Designing a nanobody against N-acetylglutamate synthase

This site on N-acetylglutamate synthase from Posidoniimonas polymericola mixes acidic and basic side chains with hydrophobic patches, spread over helices, strands and loops. A binder has to cover the oily surfaces while giving any charge it buries a suitable partner. All structures and effects on binding here come from computed models of the interface, not from measurements.

Target sequence: MRETGPVTANRGGPTGDPDGDLPGNKNPTAGKPSTPFSAMLTFHVNEPAHLDAFIALNEAWITEYFELEEGDRRLAADPGAIARSGGVVISAIEDGEVVGVGAVVPLEDGVCDFIRFAVDPSRRSQGIGRQIINLAIEHARAMGGKQLTLYTNTKLEAAQSLYKSLGFVVTHRGPHHEYRRPDLVMSLDL

Starting nanobody: QVQLQESGGGLVQPGGSLRLSCAASGRIFRRSDMSWFRQAPGKEREFVAVADGLIGKTFYADSVQGRFTVSRDDAKNTVYLQMNSLKPEDTAVYYCAISRSFDDFSAFYYWGQGTQVTVSS

The predicted pose of the binder on its target:
Amino acid sequence: MRETGPVTANRGGPTGDPDGDLPGNKNPTAGKPSTPFSAMLTFHVNEPAHLDAFIALNEAWITEYFELEEGDRRLAADPGAIARSGGVVISAIEDGEVVGVGAVVPLEDGVCDFIRFAVDPSRRSQGIGRQIINLAIEHARAMGGKQLTLYTNTKLEAAQSLYKSLGFVVTHRGPHHEYRRPDLVMSLDL
Amino acid sequence: QVQLQESGGGLVQPGGSLRLSCAASGRIFRRSDMSWFRQAPGKEREFVAVADGLIGKTFYADSVQGRFTVSRDDAKNTVYLQMNSLKPEDTAVYYCAISRSFDDFSAFYYWGQGTQVTVSS
């Protein structure tokens, strides 16, 4: 199962950052200094200190909709394997907390997978998910990727809407099986 | 398109050994997981072992740990399952499976057609 994290609330609401700009490429300026602590959203790549949260955020939505499976346990036991394989784990930080994550894994023949996408439920509808996916697209291109592929489930409606809004298209609808969390494959040409 | 064909099943006495092979045709990504599952009559298909493409290690169900060894030969697009110290409860149809995703144990699998293993005295 591609663990594209669910968005259990509305995503991309008018209160968020709807244009998909990447705050990590540009530190939010002090133009919003009214917050006593930083409201700055920053993005990080392959930061070992964020891997526990990467696992936890994903396990939260998996257990909400499904059950943990053997592959989830293997990843939780060694989440650094993604970076060692040439992939990236992206993390979004706000107020010192990891509030969103996603990963890109390069395969062969120019295919990259986007996996393990999750946004803290309390921070959804603020554009964090869109920014993570845009950053994932940038990294997939930098890896030489020609296609970014994800597997998801029709139950994850908010995530699907987000993917479609970013240009992903459904390339396959698989049959539902009791052993399979995904029932959709979506792809973006890079 | 990936197609998988298992072989090496058969009838064996308790305590015996068998080696299953699964040859794949078509393109396989090097970071794919190559797995074995089994299904006994009247039971759900269950995980047996995996040669994990992301982590680069092998993992086993508790019921077979220490008795079964999974290995892969990427040059031959083949995964193997060495089964030692076989017990009657190992009787099942054994399936190999390949997944494109590094964290997917149950994602979009390509499945073989299965090979019967029967452990009986």

Numbering is sequential along each chain, not by an antibody scheme. Each variant mutates the baseline, the best binder so far, and replaces it only if predicted to be better.

1. Problem: Binder L54 rests on target I82 and S85, while D104 sits near target E3. How does mutating L to I at position 54 and D to P at position 104 alter recognition? Solution: Predicted recognition improves, and this becomes the baseline. I54 meets target A81, and P104 lies against target W61, I62 and R116. Trading charge repulsion for packing may help, though neither mutation is tested alone.

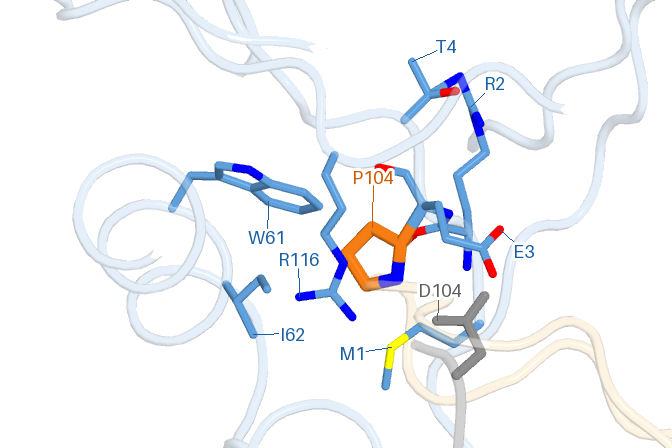
D to P at position 104 near target E3, W61, I62 and R116, with the old side chain gray, the new orange and the target blue. Throughout, dashed lines are the polar contacts of just the one model drawn; only those that persist from model to model count as bonds in the text.

2. Problem: In CDR3, R100 forms a salt bridge with target D113 and a hydrogen bond with target Y151, while F102 touches target L75 and I82. Would R to F at position 100 with F to W at position 102 make the binder better? Solution: Probably not; it looks far worse. The model finds no reliable placement. A lost charge pair, added bulk or both could be responsible.

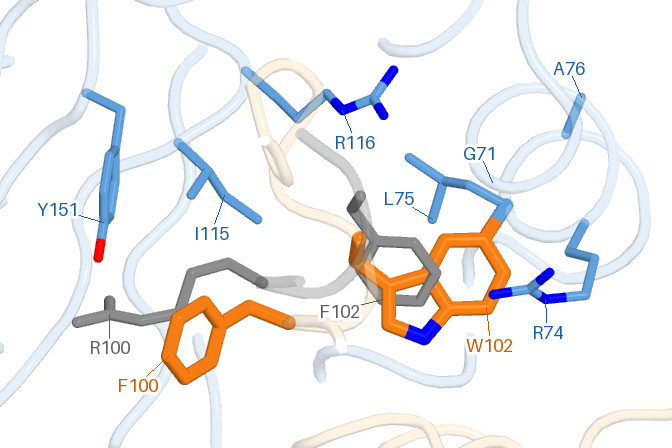
R to F at position 100 and F to W at position 102, with target L75, R116 and Y151.

3. Problem: Besides touching target L75 and I82, binder F102 hydrogen-bonds through its backbone to target R116. Is F to Y at position 102 likely to harm binding? Solution: No, it is predicted to be neutral, and the baseline stays. Tyrosine keeps target L75 and R116 but loses I82, suggesting that a similar ring does much the same job.

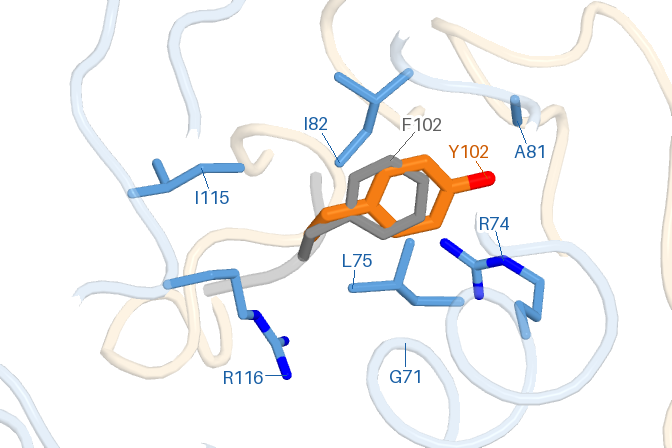
F to Y at position 102, with target L75, I82 and R116.

4. Problem: R27 in CDR1 pairs with target D109, and F102 lies on target L75 and I82. How does R to L at position 27 with F to I at position 102 alter recognition? Solution: Predicted recognition worsens. L27 has no lasting contact, and binder R30 loses its backbone hydrogen bond to target E108. I102 keeps the old partners and adds target I115, so the damage may lie in CDR1, although the mutations are not separated.

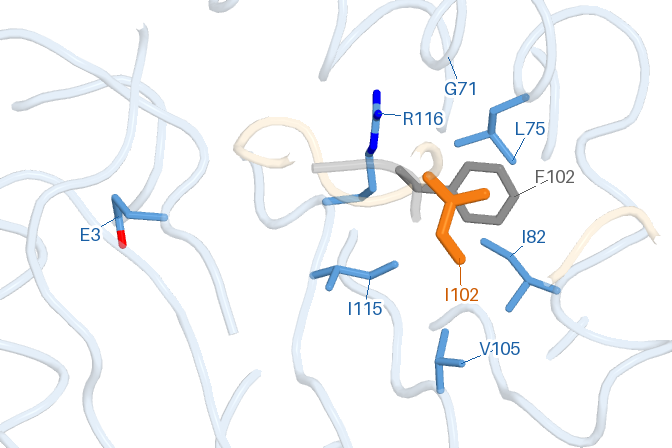
F to I at position 102, with target L75, I82 and I115.

5. Problem: Binder S101 has no steady partner, while its neighbour F102 contacts target L75 and I82. Would S to K at position 101 with F to Y at position 102 make the binder better? Solution: Probably not; it looks much worse. No convincing complex emerges. Since the tyrosine alone looks neutral, suspicion falls on the long, charged lysine, by itself or in combination.

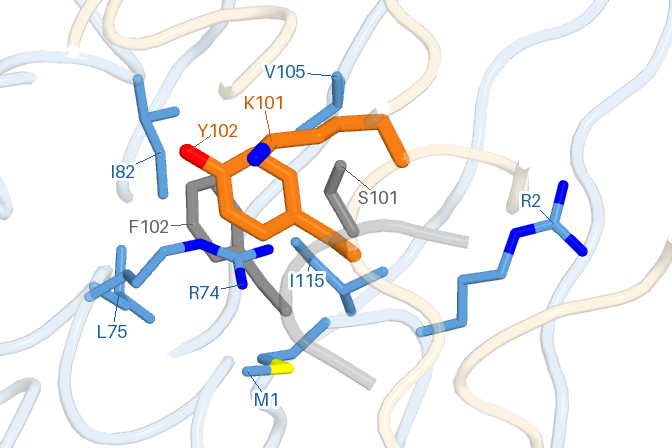
S to K at position 101 and F to Y at position 102, with target R74, L75 and I82.

6. Problem: S106 in CDR3 makes no consistent contact in the baseline. Is S to Y at position 106 likely to be harmful? Solution: No, predicted binding is about the same, and serine stays. The ring only grazes target E69, G71 and R180, apparently burying too little surface to matter.

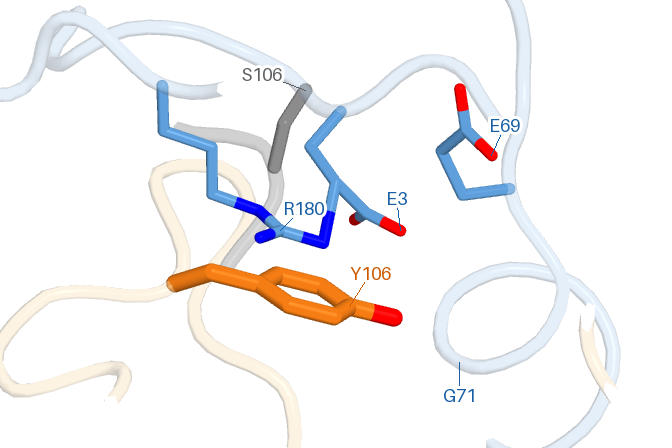
S to Y at position 106, with target E69, G71 and R180.

7. Problem: D33 in CDR1 forms a salt bridge with R74 on a target helix, as does D52 in CDR2. How does D to E at position 33 alter recognition? Solution: Predicted recognition worsens sharply. E33 keeps its bridge, but D52 loses its own, and binder R31 and I54 lose packing against target S85 and A81, respectively. The extra methylene probably disturbs a closely spaced arrangement, even though the charge is conserved.

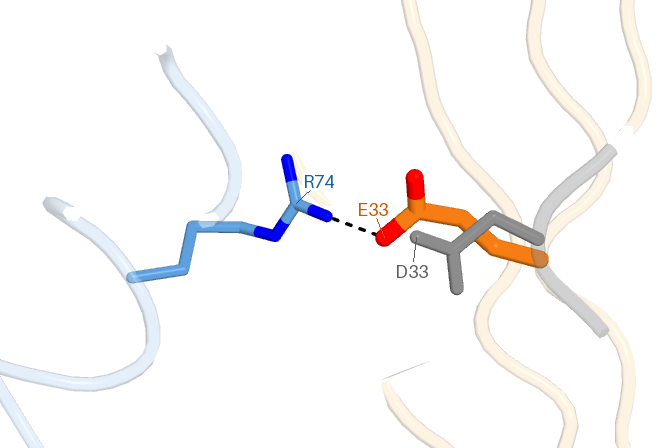
D to E at position 33, with target R74.

8. Problem: Binder D33 again starts out paired with target R74. Would D to S at position 33 make the binder better? Solution: Probably not; it looks worse. Serine scarcely reaches the arginine, and a new salt bridge from binder R27 to target E108 does not compensate. The penalty is smaller than with glutamate, perhaps because binder D52 keeps its bridge.

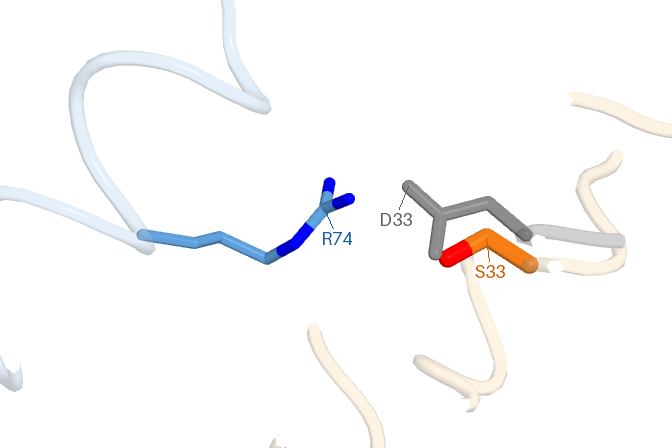
D to S at position 33, with target R74.

9. Problem: Binder R100 engages target L107, D113 and Y151, while D103 just brushes target R116. Is R to F at position 100 with D to T at position 103 likely to be harmful? Solution: Yes, predicted binding is far worse. F100 only skims target L107 and D113, T103 finds no steady partner, and binder P104 leaves target I62. Both variants carrying F100 fare badly, which suggests that the salt bridge matters, though neither isolates it.

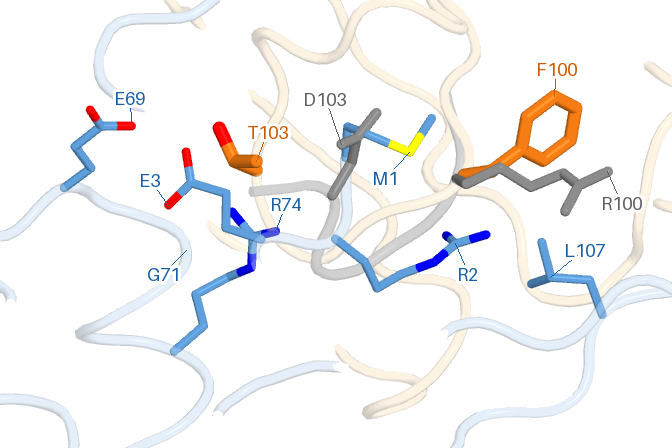
R to F at position 100 and D to T at position 103, with target E69, R74 and L107.

10. Problem: Binder D103 has only a glancing contact with target R116. How does D to Q at position 103 alter recognition? Solution: Predicted recognition improves, and Q103 joins the baseline. The binder shifts, and Q103 makes backbone hydrogen bonds to target N10 and R116, hydrogen-bonds to target D113 and lies against target I115 and Y151. A longer, neutral amide can plausibly donate a hydrogen bond to an acid that aspartate would repel.

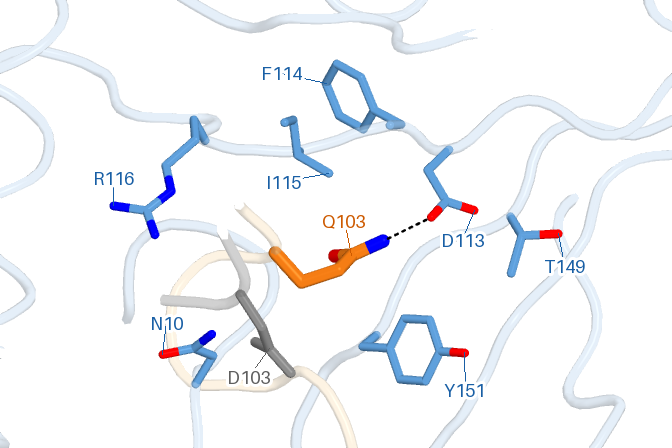
D to Q at position 103, with target N10, D113, I115, R116 and Y151.

11. Problem: Binder R100 still pairs with target D113, while Y110 in CDR3 has no stable contact. Would R to K at position 100 with Y to R at position 110 make the binder better? Solution: Probably not; it looks worse. The binder moves, yet K100 keeps the salt bridge and hydrogen-bonds to target Y151, and R110 remains unengaged. These contacts do not explain the decline.

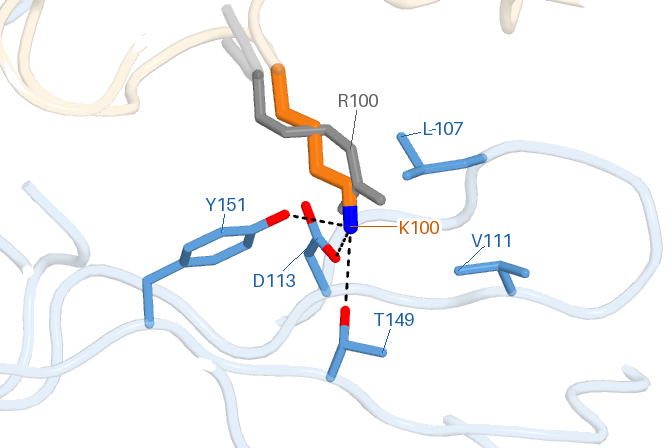
R to K at position 100, with target L107, D113 and Y151.

12. Problem: R31 in CDR1 touches target L107 and hydrogen-bonds to the target backbone at S85 and P106. F105 in CDR3 rests on target N10 and F66, with backbone hydrogen bonds to target N10 and R11. Is R to T at position 31 with F to R at position 105 likely to be harmful? Solution: No, it is predicted to be beneficial, and both enter the baseline. T31 keeps target L107, while R105 gains a salt bridge and a backbone hydrogen bond to target E69. The binder resettles, bringing P104 onto target R181 and P182, and A107 onto target P175. The new charge pair and packing may outweigh the lost contacts, but the credit cannot be divided.

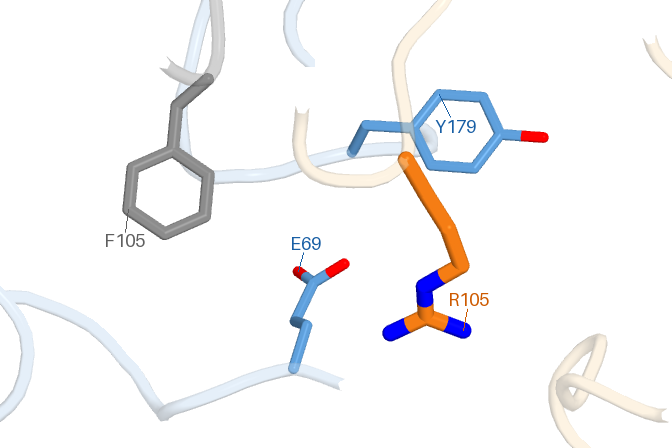
F to R at position 105, with target E69 and Y179.

13. Problem: Binder R105 now holds E69 in a target loop. How does R to Y at position 105 alter recognition? Solution: Predicted recognition worsens. Tyrosine gives up target E69 for a faint touch on target P182. This single mutation supports the idea that a positive charge suits the position better than a ring.

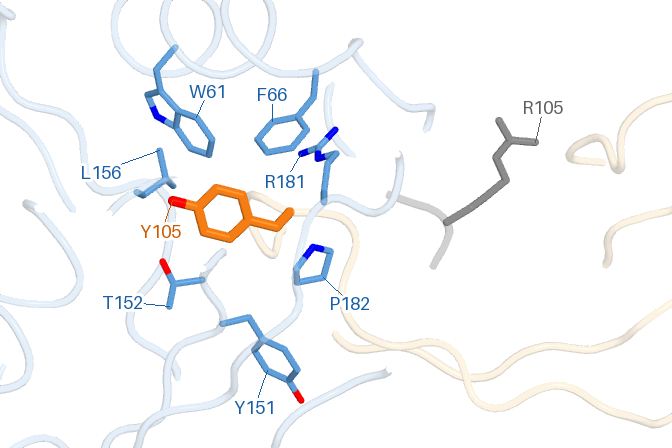
R to Y at position 105, with target F66, R181 and P182.

14. Problem: The backbone of R30 in CDR1 hydrogen-bonds to target E108, and F102 nestles against target L75 and I115. Would R to G at position 30 with F to D at position 102 make the binder better? Solution: Probably not; it looks far worse. The binder cannot be placed with confidence. Aspartate would be costly to bury among hydrophobic residues, and glycine may loosen CDR1.

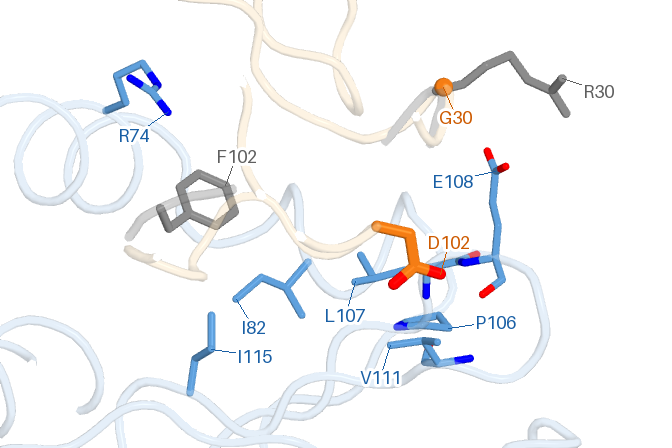
R to G at position 30 and F to D at position 102, with target I82, E108 and I115.

15. Problem: Binder P104 sits against target E69, R181 and P182. Is P to L at position 104 likely to be harmful? Solution: Yes, a large loss in binding is predicted. The binder shifts, and leucine makes only marginal contacts, including target I62 and F66. Binder R105 loses its backbone hydrogen bond to target E69, and A107 leaves target P175. Proline's restricted backbone probably shapes CDR3 so that its neighbours reach their partners.

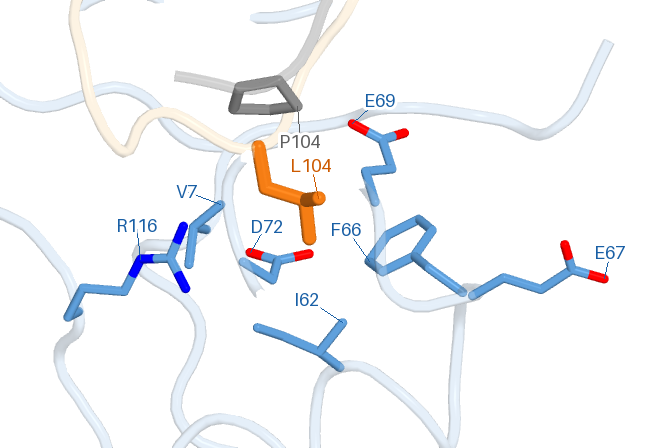
P to L at position 104, with target I62, F66, E69 and R116.

16. Problem: Binder R27 forms salt bridges with target E108 and D109, as D33 does with target R74. How does R to N at position 27 with D to E at position 33 alter recognition? Solution: Predicted recognition worsens greatly, with no dependable binding geometry. E33 alone is very damaging on an earlier baseline and may suffice here, though losing the charge at position 27 could add to the harm.

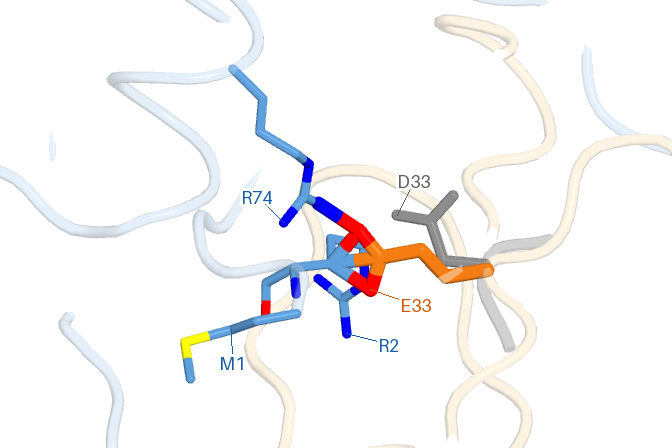
D to E at position 33, with target M1, R2 and R74.

17. Problem: I55 in CDR2 leans on target R74, and P104 on target E69, R181 and P182. Would I to Y at position 55 with P to L at position 104 make the binder better? Solution: Probably not; it looks much worse. The modelled complex is too uncertain to interpret. L104 is already very harmful alone, so little follows about Y55 except that it offers no rescue.

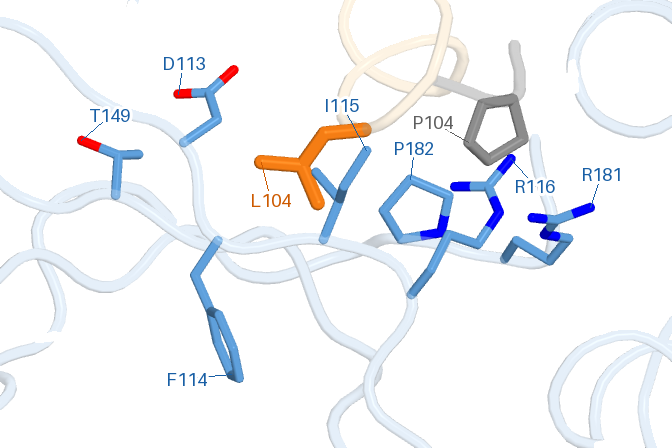
P to L at position 104, with target R116, R181 and P182.

18. Problem: F29 in CDR1 covers target L107, E108, D109 and V111, while F59 in CDR2 flanks target R74. Is F to L at position 29 with F to H at position 59 likely to be harmful? Solution: Yes, predicted binding is far worse. L29 retains only target E108, and binder R27 loses its salt bridge to that residue. H59 still touches target R74, so the reduced coverage at position 29 is the likelier cause, although it is not tested alone.

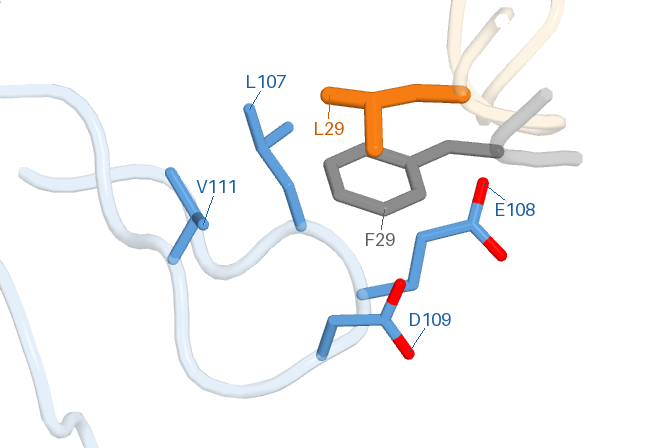
F to L at position 29, with target L107, E108, D109 and V111.

The best design overall is variant 12, which carries T31, I54, Q103, P104 and R105. It is predicted to be far better than the starting nanobody, and its interface is modelled with confidence.

Final sequence: QVQLQESGGGLVQPGGSLRLSCAASGRIFRTSDMSWFRQAPGKEREFVAVADGIIGKTFYADSVQGRFTVSRDDAKNTVYLQMNSLKPEDTAVYYCAISRSFQPRSAFYYWGQGTQVTVSS

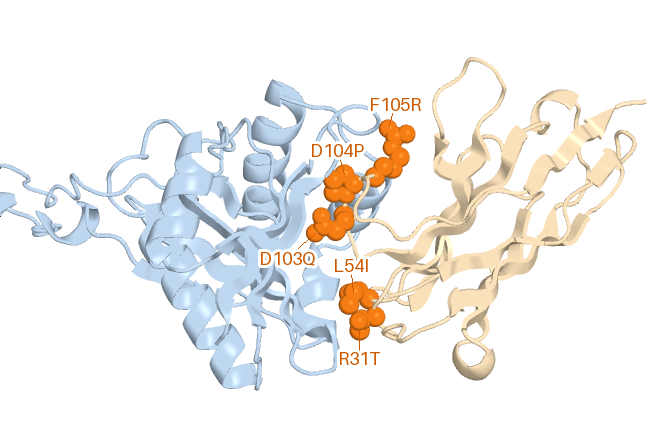
The whole final complex, with the target pale blue, the binder pale orange and the side chains that differ from the start as orange spheres.

Around target R74, the predictions favor short acids at binder positions 33 and 52, with hydrophobic V50, I55 and F59 alongside. At the target's stretch from L107 to V111, they favor a positive R27 beside the acids and a broad aromatic F29, although that evidence comes from paired mutations.

In CDR3, they favor arginine at position 100 facing target D113, phenylalanine or tyrosine at 102 against target L75, neutral glutamine at 103, rigid proline at 104 and arginine at 105 facing target E69. Binder F108, never varied, covers a wide patch including target Y151, H172 and P182. T31 and I54 are carried along, but their individual worth is unknown.

The predictions argue against lengthening or removing the acid at binder position 33, exchanging proline 104 for leucine, or putting a ring in place of arginine 105. Less directly, they also argue against a ring at 100 and against charged side chains at 101 or 102.